# Editing an antibody Fv against an Asp23/Gls24 family protein

The site on this bacterial Asp23/Gls24 family envelope stress response protein posed a mixed chemical problem. A stretch of strand, a loop and the beginning of a helix placed hydrophobic side chains next to polar backbone groups. A binder had to cover the former without leaving the latter stripped of water and short of hydrogen-bond partners. All structures and outcomes here were computed, and none came from a binding experiment.

Target sequence: MQKEESRTDLGTISIHKNVIASVASLAACEIDGVKRIGGDFKTGLLEFVGKKAYFAIKVQIDKNEEVNVDIPLVIKYGYNIPEVANKVQENVRRALEKMTDVLIKDINISVQGIEKA

Starting Fv: VH: EVQLQESGPSLVKPSQTLSLTCSVTGDSITSDVWSWIRKFPGNKLEYMGYIDFDGGTYYHPSLKSRISITRDTSKNQYYLQLNSVTTEDTATYYCASMDDGVWGAGTTVTVSS VL: DIVLTQSPATLSVTPGDSVSLSCRASQSILNVLHWYQQKSHESPRLLIKYASQSASGIPSRFSGSGSGTDFTLSINSVETEDFGMYFCQQIYTENPTFGGGTKLEIK

Predicted starting complex, target first:
Amino acid sequence: MQKEESRTDLGTISIHKNVIASVASLAACEIDGVKRIGGDFKTGLLEFVGKKAYFAIKVQIDKNEEVNVDIPLVIKYGYNIPEVANKVQENVRRALEKMTDVLIKDINISVQGIEKA
Amino acid sequence: EVQLQESGPSLVKPSQTLSLTCSVTGDSITSDVWSWIRKFPGNKLEYMGYIDFDGGTYYHPSLKSRISITRDTSKNQYYLQLNSVTTEDTATYYCASMDDGVWGAGTTVTVSS
Amino acid sequence: DIVLTQSPATLSVTPGDSVSLSCRASQSILNVLHWYQQKSHESPRLLIKYASQSASGIPSRFSGSGSGTDFTLSINSVETEDFGMYFCQQIYTENPTFGGGTKLEIK
């Protein structure tokens, strides 16, 4: 196919964005010290259970077709924030690199709150 | 509404132990992380340590050999003990809630012969 | 220890002016930075948490921004009750530290 160049690619990339965010959310939540993915959605959306937590994760594709992922976290009290952030970055990168044809550039962590476990 | 109040001596002699009490009202001592912070002459703030929800403690490495933070949940109070004080421990001491960011009024302690 | 360097040390302004206070960290602390205000003979008051979240009851003229190493507290249209000391604090590491403070004073 002569690509309908950016639209076909953008459509494919858009589908992958939802999958990327979902995989990143699950991988982040596997790390001890992560209480949940936190976001700046309205209260109803932020409290939406389970399958939609990844809405708070932002996925961006740059000029070089490399993926940037921004992950807002709510962290449990008593955990070392640098260690949690590093483990999240490593686990998310590992999980995303198993996906075919995804080039990961940056995985950025922010802290939205620290809460009791 | 959470309120904190420090109490204890205003004068302590060198080599003695400084003991302070923080009385907490408006919240349970077991529902937050509670800190001790001090302000030296010249407006320098130093985070001394905390006691968490379960009674676990953290202490600043420079103080670790001589600091103790404890609590009494039945009195809703937590305590600072600083051993072997010197004149360099002269400061205003604050207790504070980490989650709410609420501080007590502070108590000034002078270490002098 | 993470060193927080606040600038300027003193800022002289007239009520109604808008100002920005800087806090620079010696290494990245993500966004894990709080801002406090302390007026004479008062306890510190939390203004901003996690770089940009307003604390409860804080006037909207106070706002925070930044991440990584460079952080800013902005006060839009300073009021007479705003004069005092402003401190930044990081809780990114297990050893929280404070900046040296900025004194906001009347011109």
């Amino acid at each position: 196919m002569q690509k309908e160049e950016s639209r076909t690619d953008l459509g494919t990339i858009s589908i992958h964005k939802n999958v990327i965010a979902s995989v990143a959310s699950l991988a982040a939540c596997e790390i001890d010290g992560v209480k949940r993915i936190g976001g700046d959605f309205k209260t109803g959306l932020l409290e939406f259970v389970g399958k939609k937590a990844y809405f708070a994760i932002k996925v961006q594709i740059d000029k070089n077709e490399e993926v940037n992922v921004d992950i807002p976290l709510v962290i449990k009290y008593g955990y070392n924030i640098p260690e949690v952030a590093n483990k999240v970055q490593e686990n998310v990168r590992r999980a995303l690199e198993k996906m075919t044809d995804v080039l990961i550039k940056d995985i950025n962590i922010s802290v939205q709150g620290i809460e009791k476990a | 509404e959470v309120q904190l109040q420090e109490s204890g001596p205003s004068l302590v002699k060198p080599s003695q132990t400084l003991s302070l009490t923080c009385s907490v009202t408006g919240d349970s001592i077991t529902s937050d992380v509670w800190s001790w912070i001090r302000k030296f002459p010249g407006n320098k703030l130093e985070y001394m340590g905390y006691i968490d929800f379960d009674g676990g403690t953290y202490y600043h490495p420079s103080l670790k050999s001589r600091i103790s933070i404890t609590r009494d949940t039945s009195k809703n109070q937590y305590y600072l003990q600083l051993n072997s004080v010197t004149t360099e421990d002269t400061a205003t001491y604050y207790c504070a809630s980490m989650d709410d960011g609420v501080w007590g009024a502070g108590t000034t302690v002078t270490v002098s012969s | 220890d993470i060193v927080l360097t606040q600038s300027p040390a003193t800022l002289s302004v007239t009520p109604g002016d808008s100002v920005s206070l800087s806090c620079r960290a010696s290494q990245s602390i993500l966004n894990v930075l709080h801002w406090y205000q302390q007026k004479s003979h008062e306890s510190p008051r939390l203004l901003i948490k996690y770089a940009s979240q307003s604390a409860s009851g804080i006037p909207s003229r106070f706002s925070g921004s930044g991440s990584g190493t460079d952080f800013t507290l902005s006060i839009n249209s300073v009021e007479t009750e705003d004069f005092g000391m402003y401190f930044c604090q990081q809780i990114y590491t297990e050893n929280p530290t404070f900046g040296g403070g900025t004194k906001l004073e009347i011109k």

Numbering runs sequentially along each chain and follows no antibody scheme. Binder residues carry the label VH or VL, and unlabelled residues belong to the target. Each mutant was built from, and compared with, the best design so far, called the incumbent.

## The loop tyrosine and the strand backbone

The first mutant carried VH V33M, at a CDR-H1 position where valine lay against Y77 in the target's loop. Predicted affinity fell sharply, and the mutant could not be placed on the target with confidence. Methionine is long, unbranched and flexible, so it may have fitted beside the ring less well than a branched side chain. The starting design remained the incumbent.

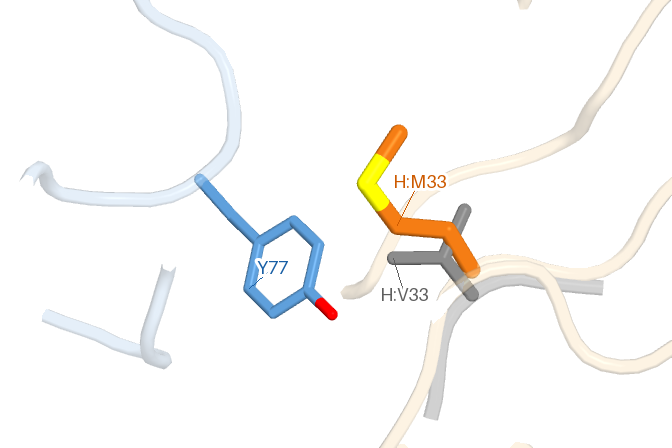
VH V33M beside Y77, overlaid on the incumbent's pose, with the old side chain gray, the new one orange and target residues blue. Each close-up shows one of several predicted models, with close polar atoms joined by dashes; the text counts only contacts that most of the models share.

VL Q53H replaced a CDR-L2 glutamine that hydrogen-bonded to the backbone of Q112. The result was a large fall in predicted affinity, with no reliable binding geometry. Histidine can also form hydrogen bonds, but its rigid ring probably could not present a polar group where the flexible amide had. The edit was dropped.

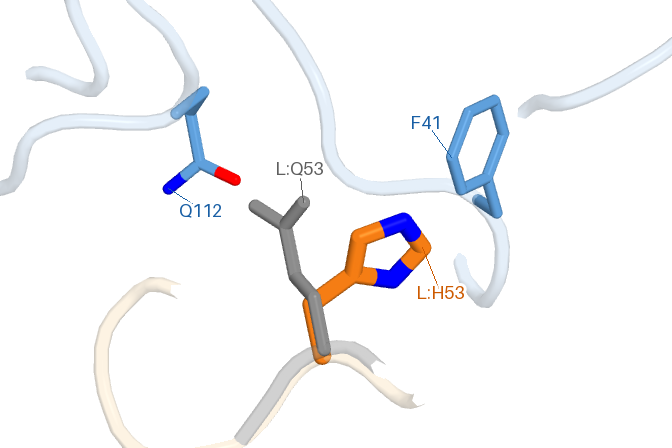
VL Q53H with target F41 and Q112.

## The rim of the interface

The next mutant combined VH F53L with VL L30I/Y92R. In the incumbent, VH F53 rested on Y77 and K116, VL L30 on I109, and VL Y92 on I81 and P82 at the start of the helix. Predicted affinity fell steeply, and no dependable complex emerged. A charged arginine beside nonpolar helix residues was a plausible cause, although the three edits could not be separated.

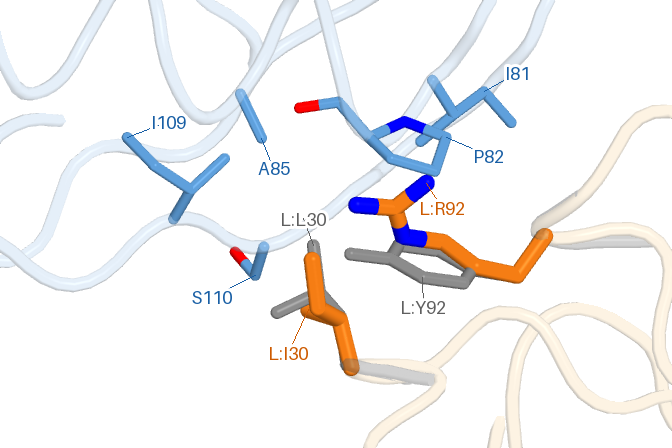
VL L30I/Y92R near I81, P82 and I109, overlaid on the incumbent's pose.

VH F53I was paired with VL L30V/V32I, altering contacts with Y77 and K116, with I109 and with V111, respectively. Predicted affinity fell far below the incumbent's, and the pose was uncertain. Every replacement was hydrophobic, which suggested that shape mattered as well as nonpolar character at one or more of these positions.

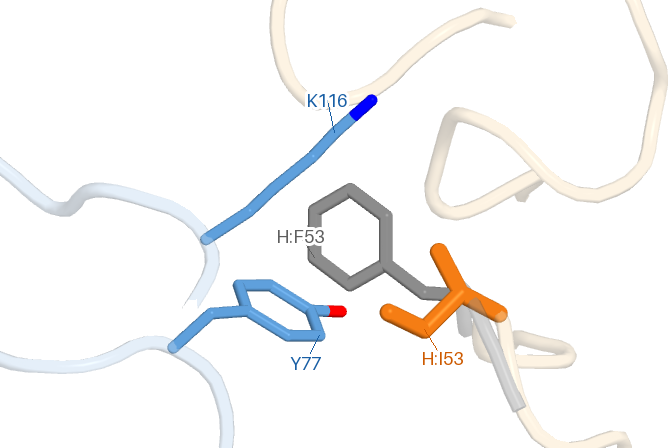
VH F53I with target Y77 and K116.

VH F53S with VL Q53N/Y92N changed the ring on Y77 and K116, the amide bonded to the Q112 backbone, and the ring on I81 and P82. A large fall in predicted affinity followed, without a trustworthy pose. Asparagine is one methylene shorter than glutamine and may not have reached Q112, but the removal of two aromatic rings could also have been responsible.

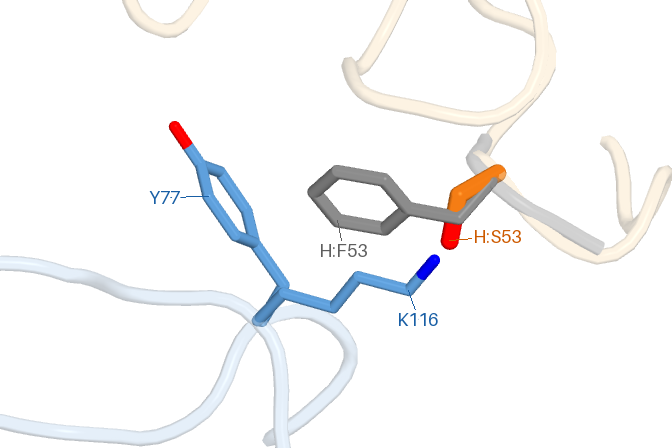
VH F53S near Y77 and K116, overlaid on the incumbent's pose.

VL L30V/N31Q/Y92F edited the leucine on I109, the tyrosine on I81 and P82, and an asparagine that lay against S110 and V111 while hydrogen-bonding to the V111 backbone. Although each edit was conservative, predicted affinity fell heavily and the Fv found no convincing placement. Lengthening the amide may have spoiled its backbone bond, though this mutant did not isolate that effect.

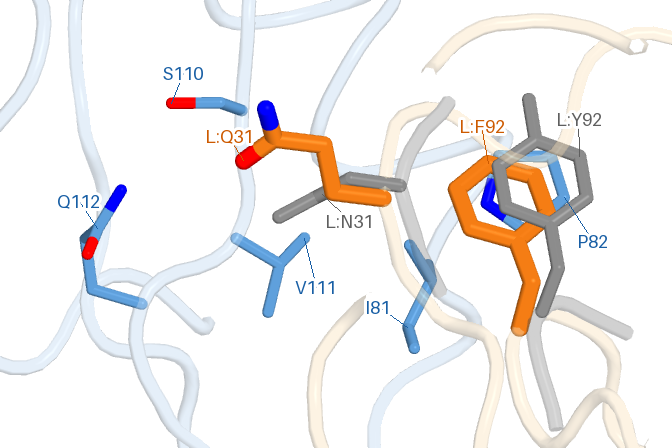
VL N31Q/Y92F near I81, P82, S110 and V111, overlaid on the incumbent's pose.

Another mutant joined VH F53Y to VL L30G/Y50Q. Besides the contacts of VH F53 with Y77 and K116 and of VL L30 with I109, this involved VL Y50, which stretched along V111, Q112, G113 and I114 and hydrogen-bonded to the I114 backbone. Predicted affinity fell by a wide margin, leaving the pose unresolved. The two VL edits removed much of the surface covering the strand, a likely but unproven explanation. None of these combinations was kept.

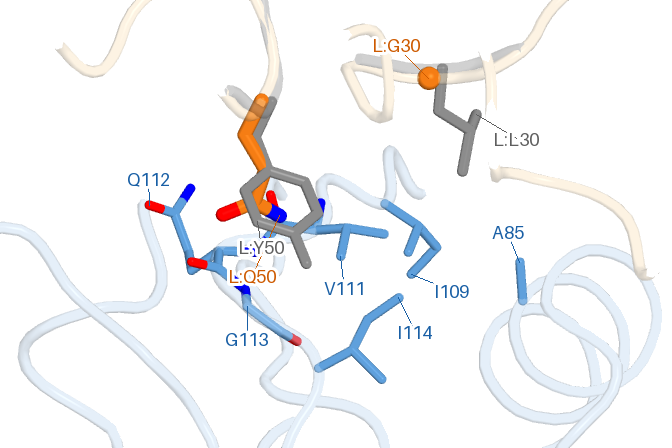
VL L30G/Y50Q near I109 and V111 to I114, overlaid on the incumbent's pose.

VH V33L was combined with VL I91V/Y92S. The VH valine had contacted Y77, VL I91 had only grazed I81 and I114, and VL Y92 had covered I81 and P82. Predicted affinity held about level, and the incumbent stayed. VH L33 still met Y77, and VL V91 remained marginal. VL S92 packed against P82 and formed a backbone-to-backbone hydrogen bond with I81, while VL L30 gained contact with A85. The small serine may have let the loop approach the helix more closely, offsetting the lost ring. In this combination, at least, VL position 92 did not need to be aromatic.

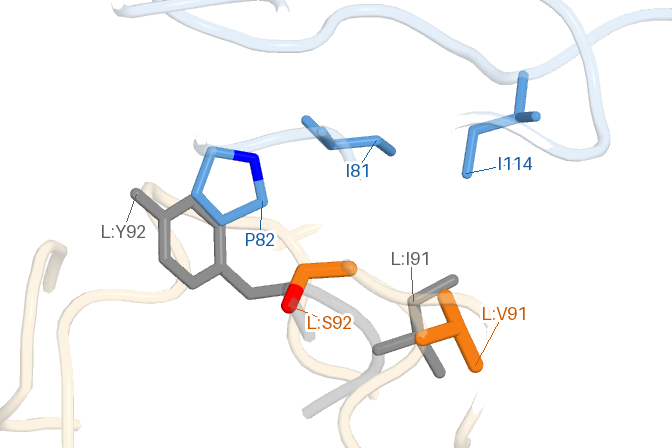
VL I91V/Y92S with target I81, P82 and I114.

VH V33T with VL Y50D/E94L altered the valine on Y77, the tyrosine along the strand, and a CDR-L3 glutamate that hydrogen-bonded to N80. Predicted affinity fell markedly, with no credible pose, and the mutant was set aside. A leucine side chain could not replace the bond to N80, and the other two edits put polar groups where nonpolar surface had been. Any of these could have contributed.

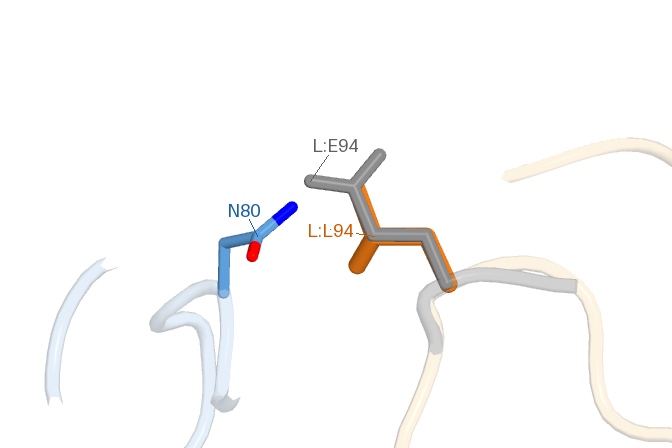
VL E94L near N80, overlaid on the incumbent's pose.

## The VL loops over the strand and helix

VL Y50D was then tested alone, replacing the ring that spanned V111 to I114 and bonded to the I114 backbone. This single edit made predicted affinity fall sharply and left the complex undefined, so it could have accounted for the previous result by itself. Aspartate was probably too short either to cover the strand or to reach that backbone, and its charge would be costly to bury.

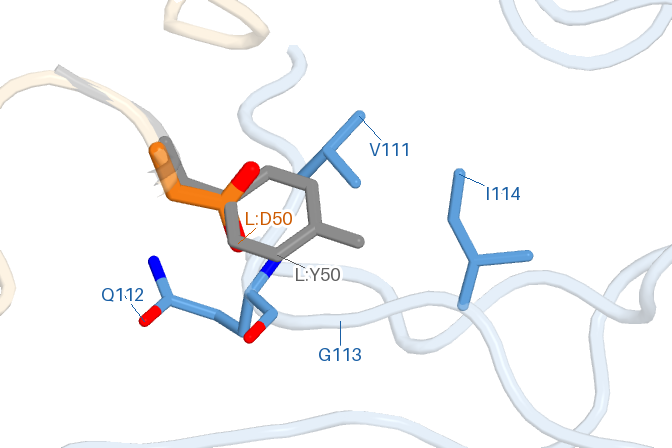
VL Y50D near V111 to I114, overlaid on the incumbent's pose.

VL Y92W exchanged the tyrosine on I81 and P82 for a larger aromatic residue. The fall in predicted affinity was large, and no pose could be assigned with confidence. Given that serine had been tolerated in combination, the bulky indole may have crowded the helix.

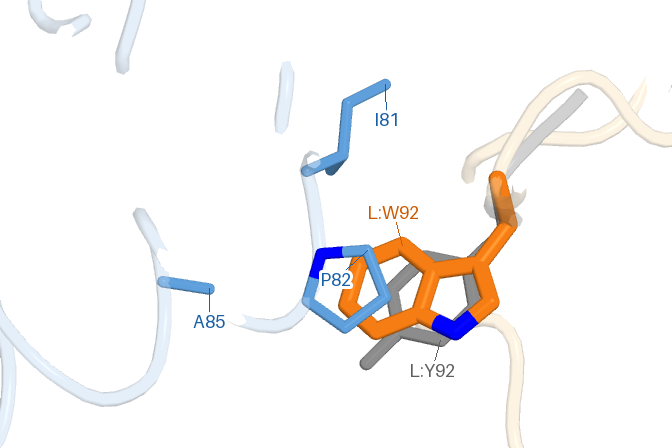
VL Y92W with target I81, P82 and A85.

VH V33A with VL V32L/Y92D changed the residues touching Y77, V111, and the I81 and P82 pair, respectively. Predicted affinity fell well short of the incumbent's, again without a settled geometry. Reduced packing on Y77, crowding at V111 and a charge against the helix were all possible reasons.

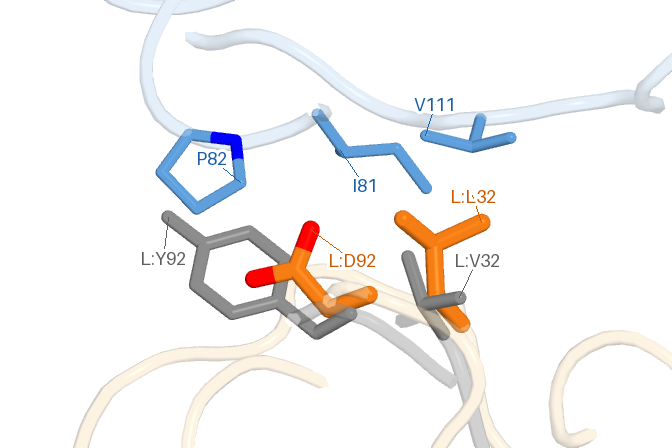
VL V32L/Y92D near I81, P82 and V111, overlaid on the incumbent's pose.

VL V32I/Y50G/I91V edited the valine on V111, the tyrosine along V111 to I114, and the isoleucine that brushed I81 and I114. Predicted affinity fell steeply, and the placement was unreliable. Loss of the tyrosine side chain was the likeliest cause, in line with VL Y50D, although VL V32I had also appeared in an earlier unfavorable mutant. The starting design was still the incumbent.

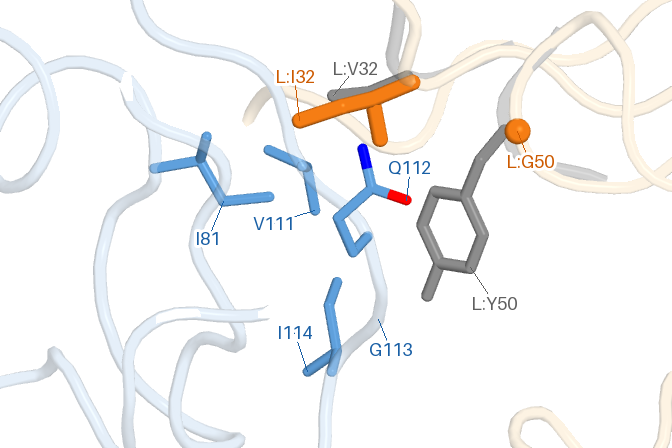
VL V32I/Y50G near I81 and V111 to I114, overlaid on the incumbent's pose.

## The VH loops around Y77

VH F53P/M98Y/D99F changed the CDR-H2 phenylalanine on Y77 and K116 together with two CDR-H3 residues. VH M98 had only skimmed Y77, and VH D99 had made glancing contact with Y77 and I114. Predicted affinity rose, and this mutant became the incumbent with all three edits.

VH P53 made no persistent contact with the target, but VH Y98 packed against Y77, and VH F99 against Y77, E115 and K116. VH S31 also gained a backbone hydrogen bond to K116. The new rings appeared to take over the surface that VH F53 had covered, showing that phenylalanine was dispensable there in this setting. No single edit could be credited with the rise.

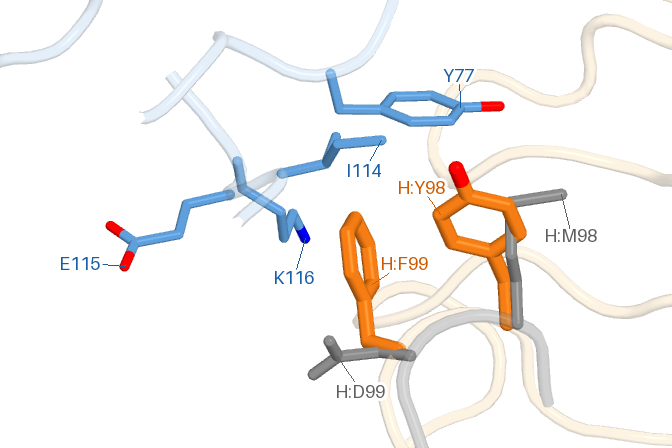
VH M98Y/D99F with target Y77, I114, E115 and K116.

VH D52N followed, at a CDR-H2 aspartate that lay against Y77 in the new incumbent. A rise in predicted affinity resulted, and the edit was carried forward. The asparagine kept the packing and added a hydrogen bond to Y77. A neutral amide of nearly the same size can donate as well as accept hydrogen bonds, and it was probably easier to bury beside the ring than a carboxylate.

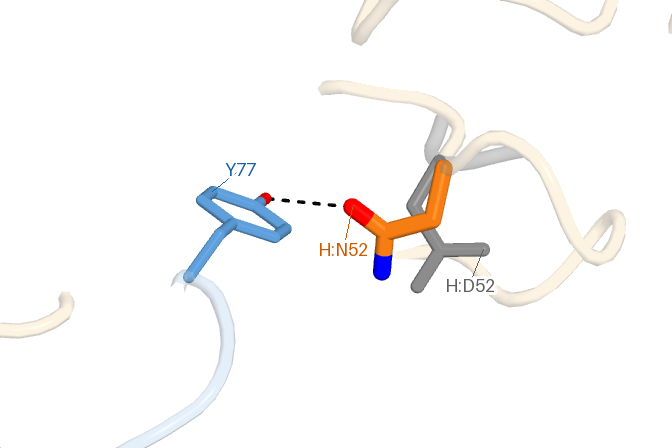
VH D52N with target Y77.

## CDR-L2, CDR-L3 and CDR-H3 contacts

VL Y50D was applied to this incumbent, in which the tyrosine still lay along V111 to I114 and bonded to the I114 backbone. Predicted affinity fell as decisively as before, no reliable pose was found, and the edit was rejected. The added VH contacts evidently could not make up for uncovering the strand.

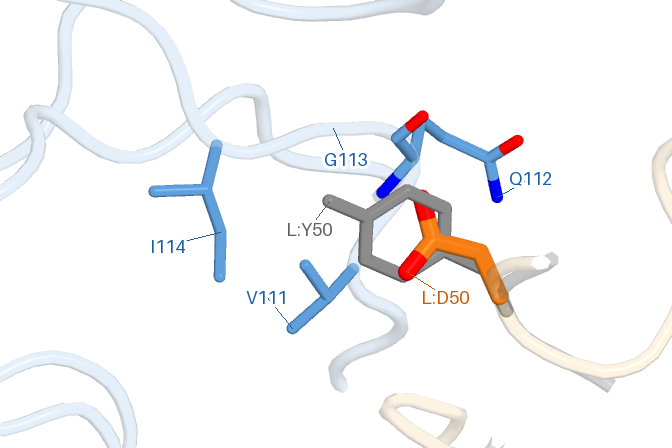
VL Y50D beside V111 to I114, overlaid on the incumbent's pose.

VL Y92R was tried by itself at the tyrosine covering I81 and P82. It brought a large fall in predicted affinity and an indeterminate pose, so tyrosine was retained. A long, charged side chain seemed a poor match for this nonpolar patch, which could also explain the earlier triple mutant containing this edit.

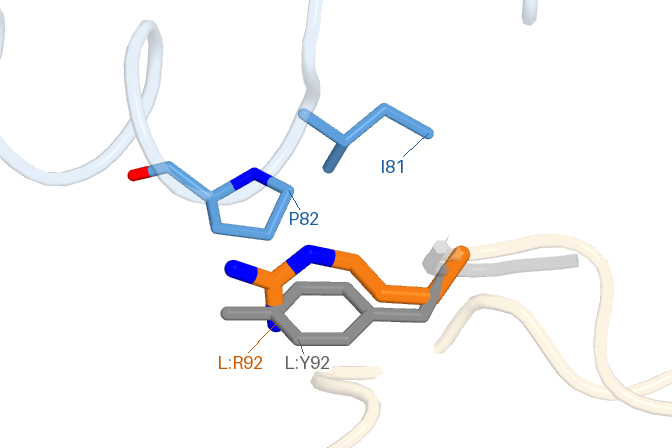
VL Y92R near I81 and P82, overlaid on the incumbent's pose.

VH F99Y added a hydroxyl to the CDR-H3 ring that contacted Y77, E115 and K116. Predicted affinity rose, making this mutant the incumbent. VH Y99 packed against Y77 and I114 and hydrogen-bonded to the backbone of G78, probably through the new hydroxyl.

Neighboring contacts shifted too. VH D27 gained a salt bridge with K116, VH S31 exchanged its backbone bond to K116 for a different hydrogen bond to that residue, and VH D32 came against Y77. Meanwhile VH V33 lost its contact with Y77, and VH N52 lost its hydrogen bond. The gain may therefore have reflected a resettling of the VH loops as much as the bond to G78.

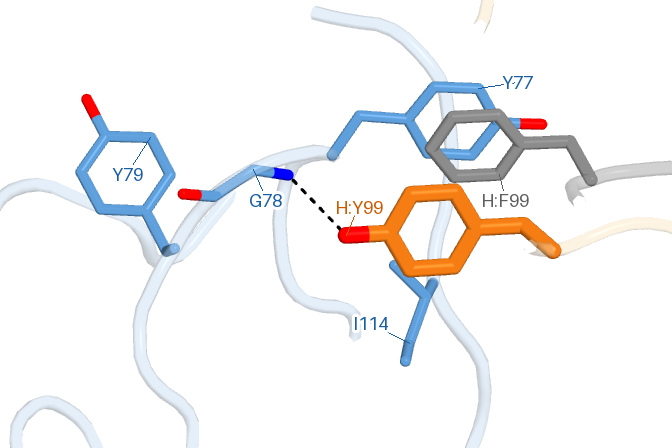
VH F99Y with target Y77, G78, Y79 and I114, the earlier binder overlaid on the new pose.

## The complex and the target's preferences

The best design overall carried VH D52N/F53P/M98Y/D99Y and an unchanged VL. Its predicted affinity was far above that of the starting Fv, and its interface was modelled with confidence.

Final Fv: VH: EVQLQESGPSLVKPSQTLSLTCSVTGDSITSDVWSWIRKFPGNKLEYMGYINPDGGTYYHPSLKSRISITRDTSKNQYYLQLNSVTTEDTATYYCASYYDGVWGAGTTVTVSS VL: DIVLTQSPATLSVTPGDSVSLSCRASQSILNVLHWYQQKSHESPRLLIKYASQSASGIPSRFSGSGSGTDFTLSINSVETEDFGMYFCQQIYTENPTFGGGTKLEIK

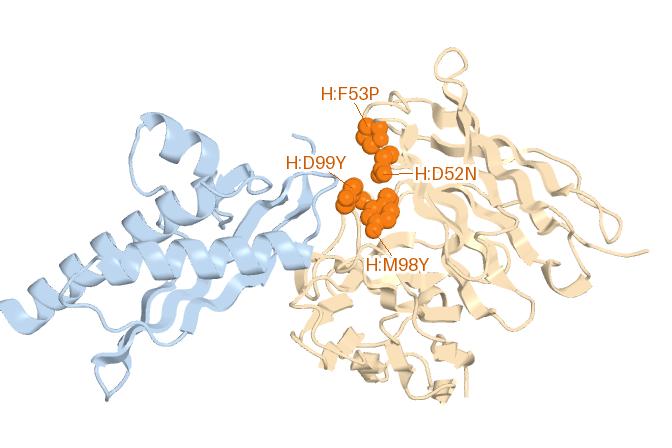
The whole final complex, with the target pale blue, the binder pale orange and side chains that differ from the start shown as orange spheres.

Along the strand, the predictions favored side chains that combined packing with backbone hydrogen bonds: tyrosine at VL 50 for V111 to I114, and glutamine at VL 53 for Q112. Asparagine at VL 31, valine at VL 32 and glutamate at VL 94 also carried the interface, meeting V111, I81 and N80, though they were varied only in combinations. Over I81 and P82, tyrosine suited VL 92, and serine was tolerated alongside other edits.

Around Y77, the predictions favored an aromatic residue at VH 99, with tyrosine preferred to phenylalanine, and a neutral amide over an acid at VH 52. VH D27 and VH S31 supplied polar partners for K116, and VH D32 flanked Y77. The edits they argued against were a short, charged replacement for VL Y50, histidine at VL 53, tryptophan or arginine at VL 92, and, in the starting design, methionine at VH 33. Overall, they favored preserving the VL hold on the strand while adding aromatic packing and neutral hydrogen-bonding groups around Y77.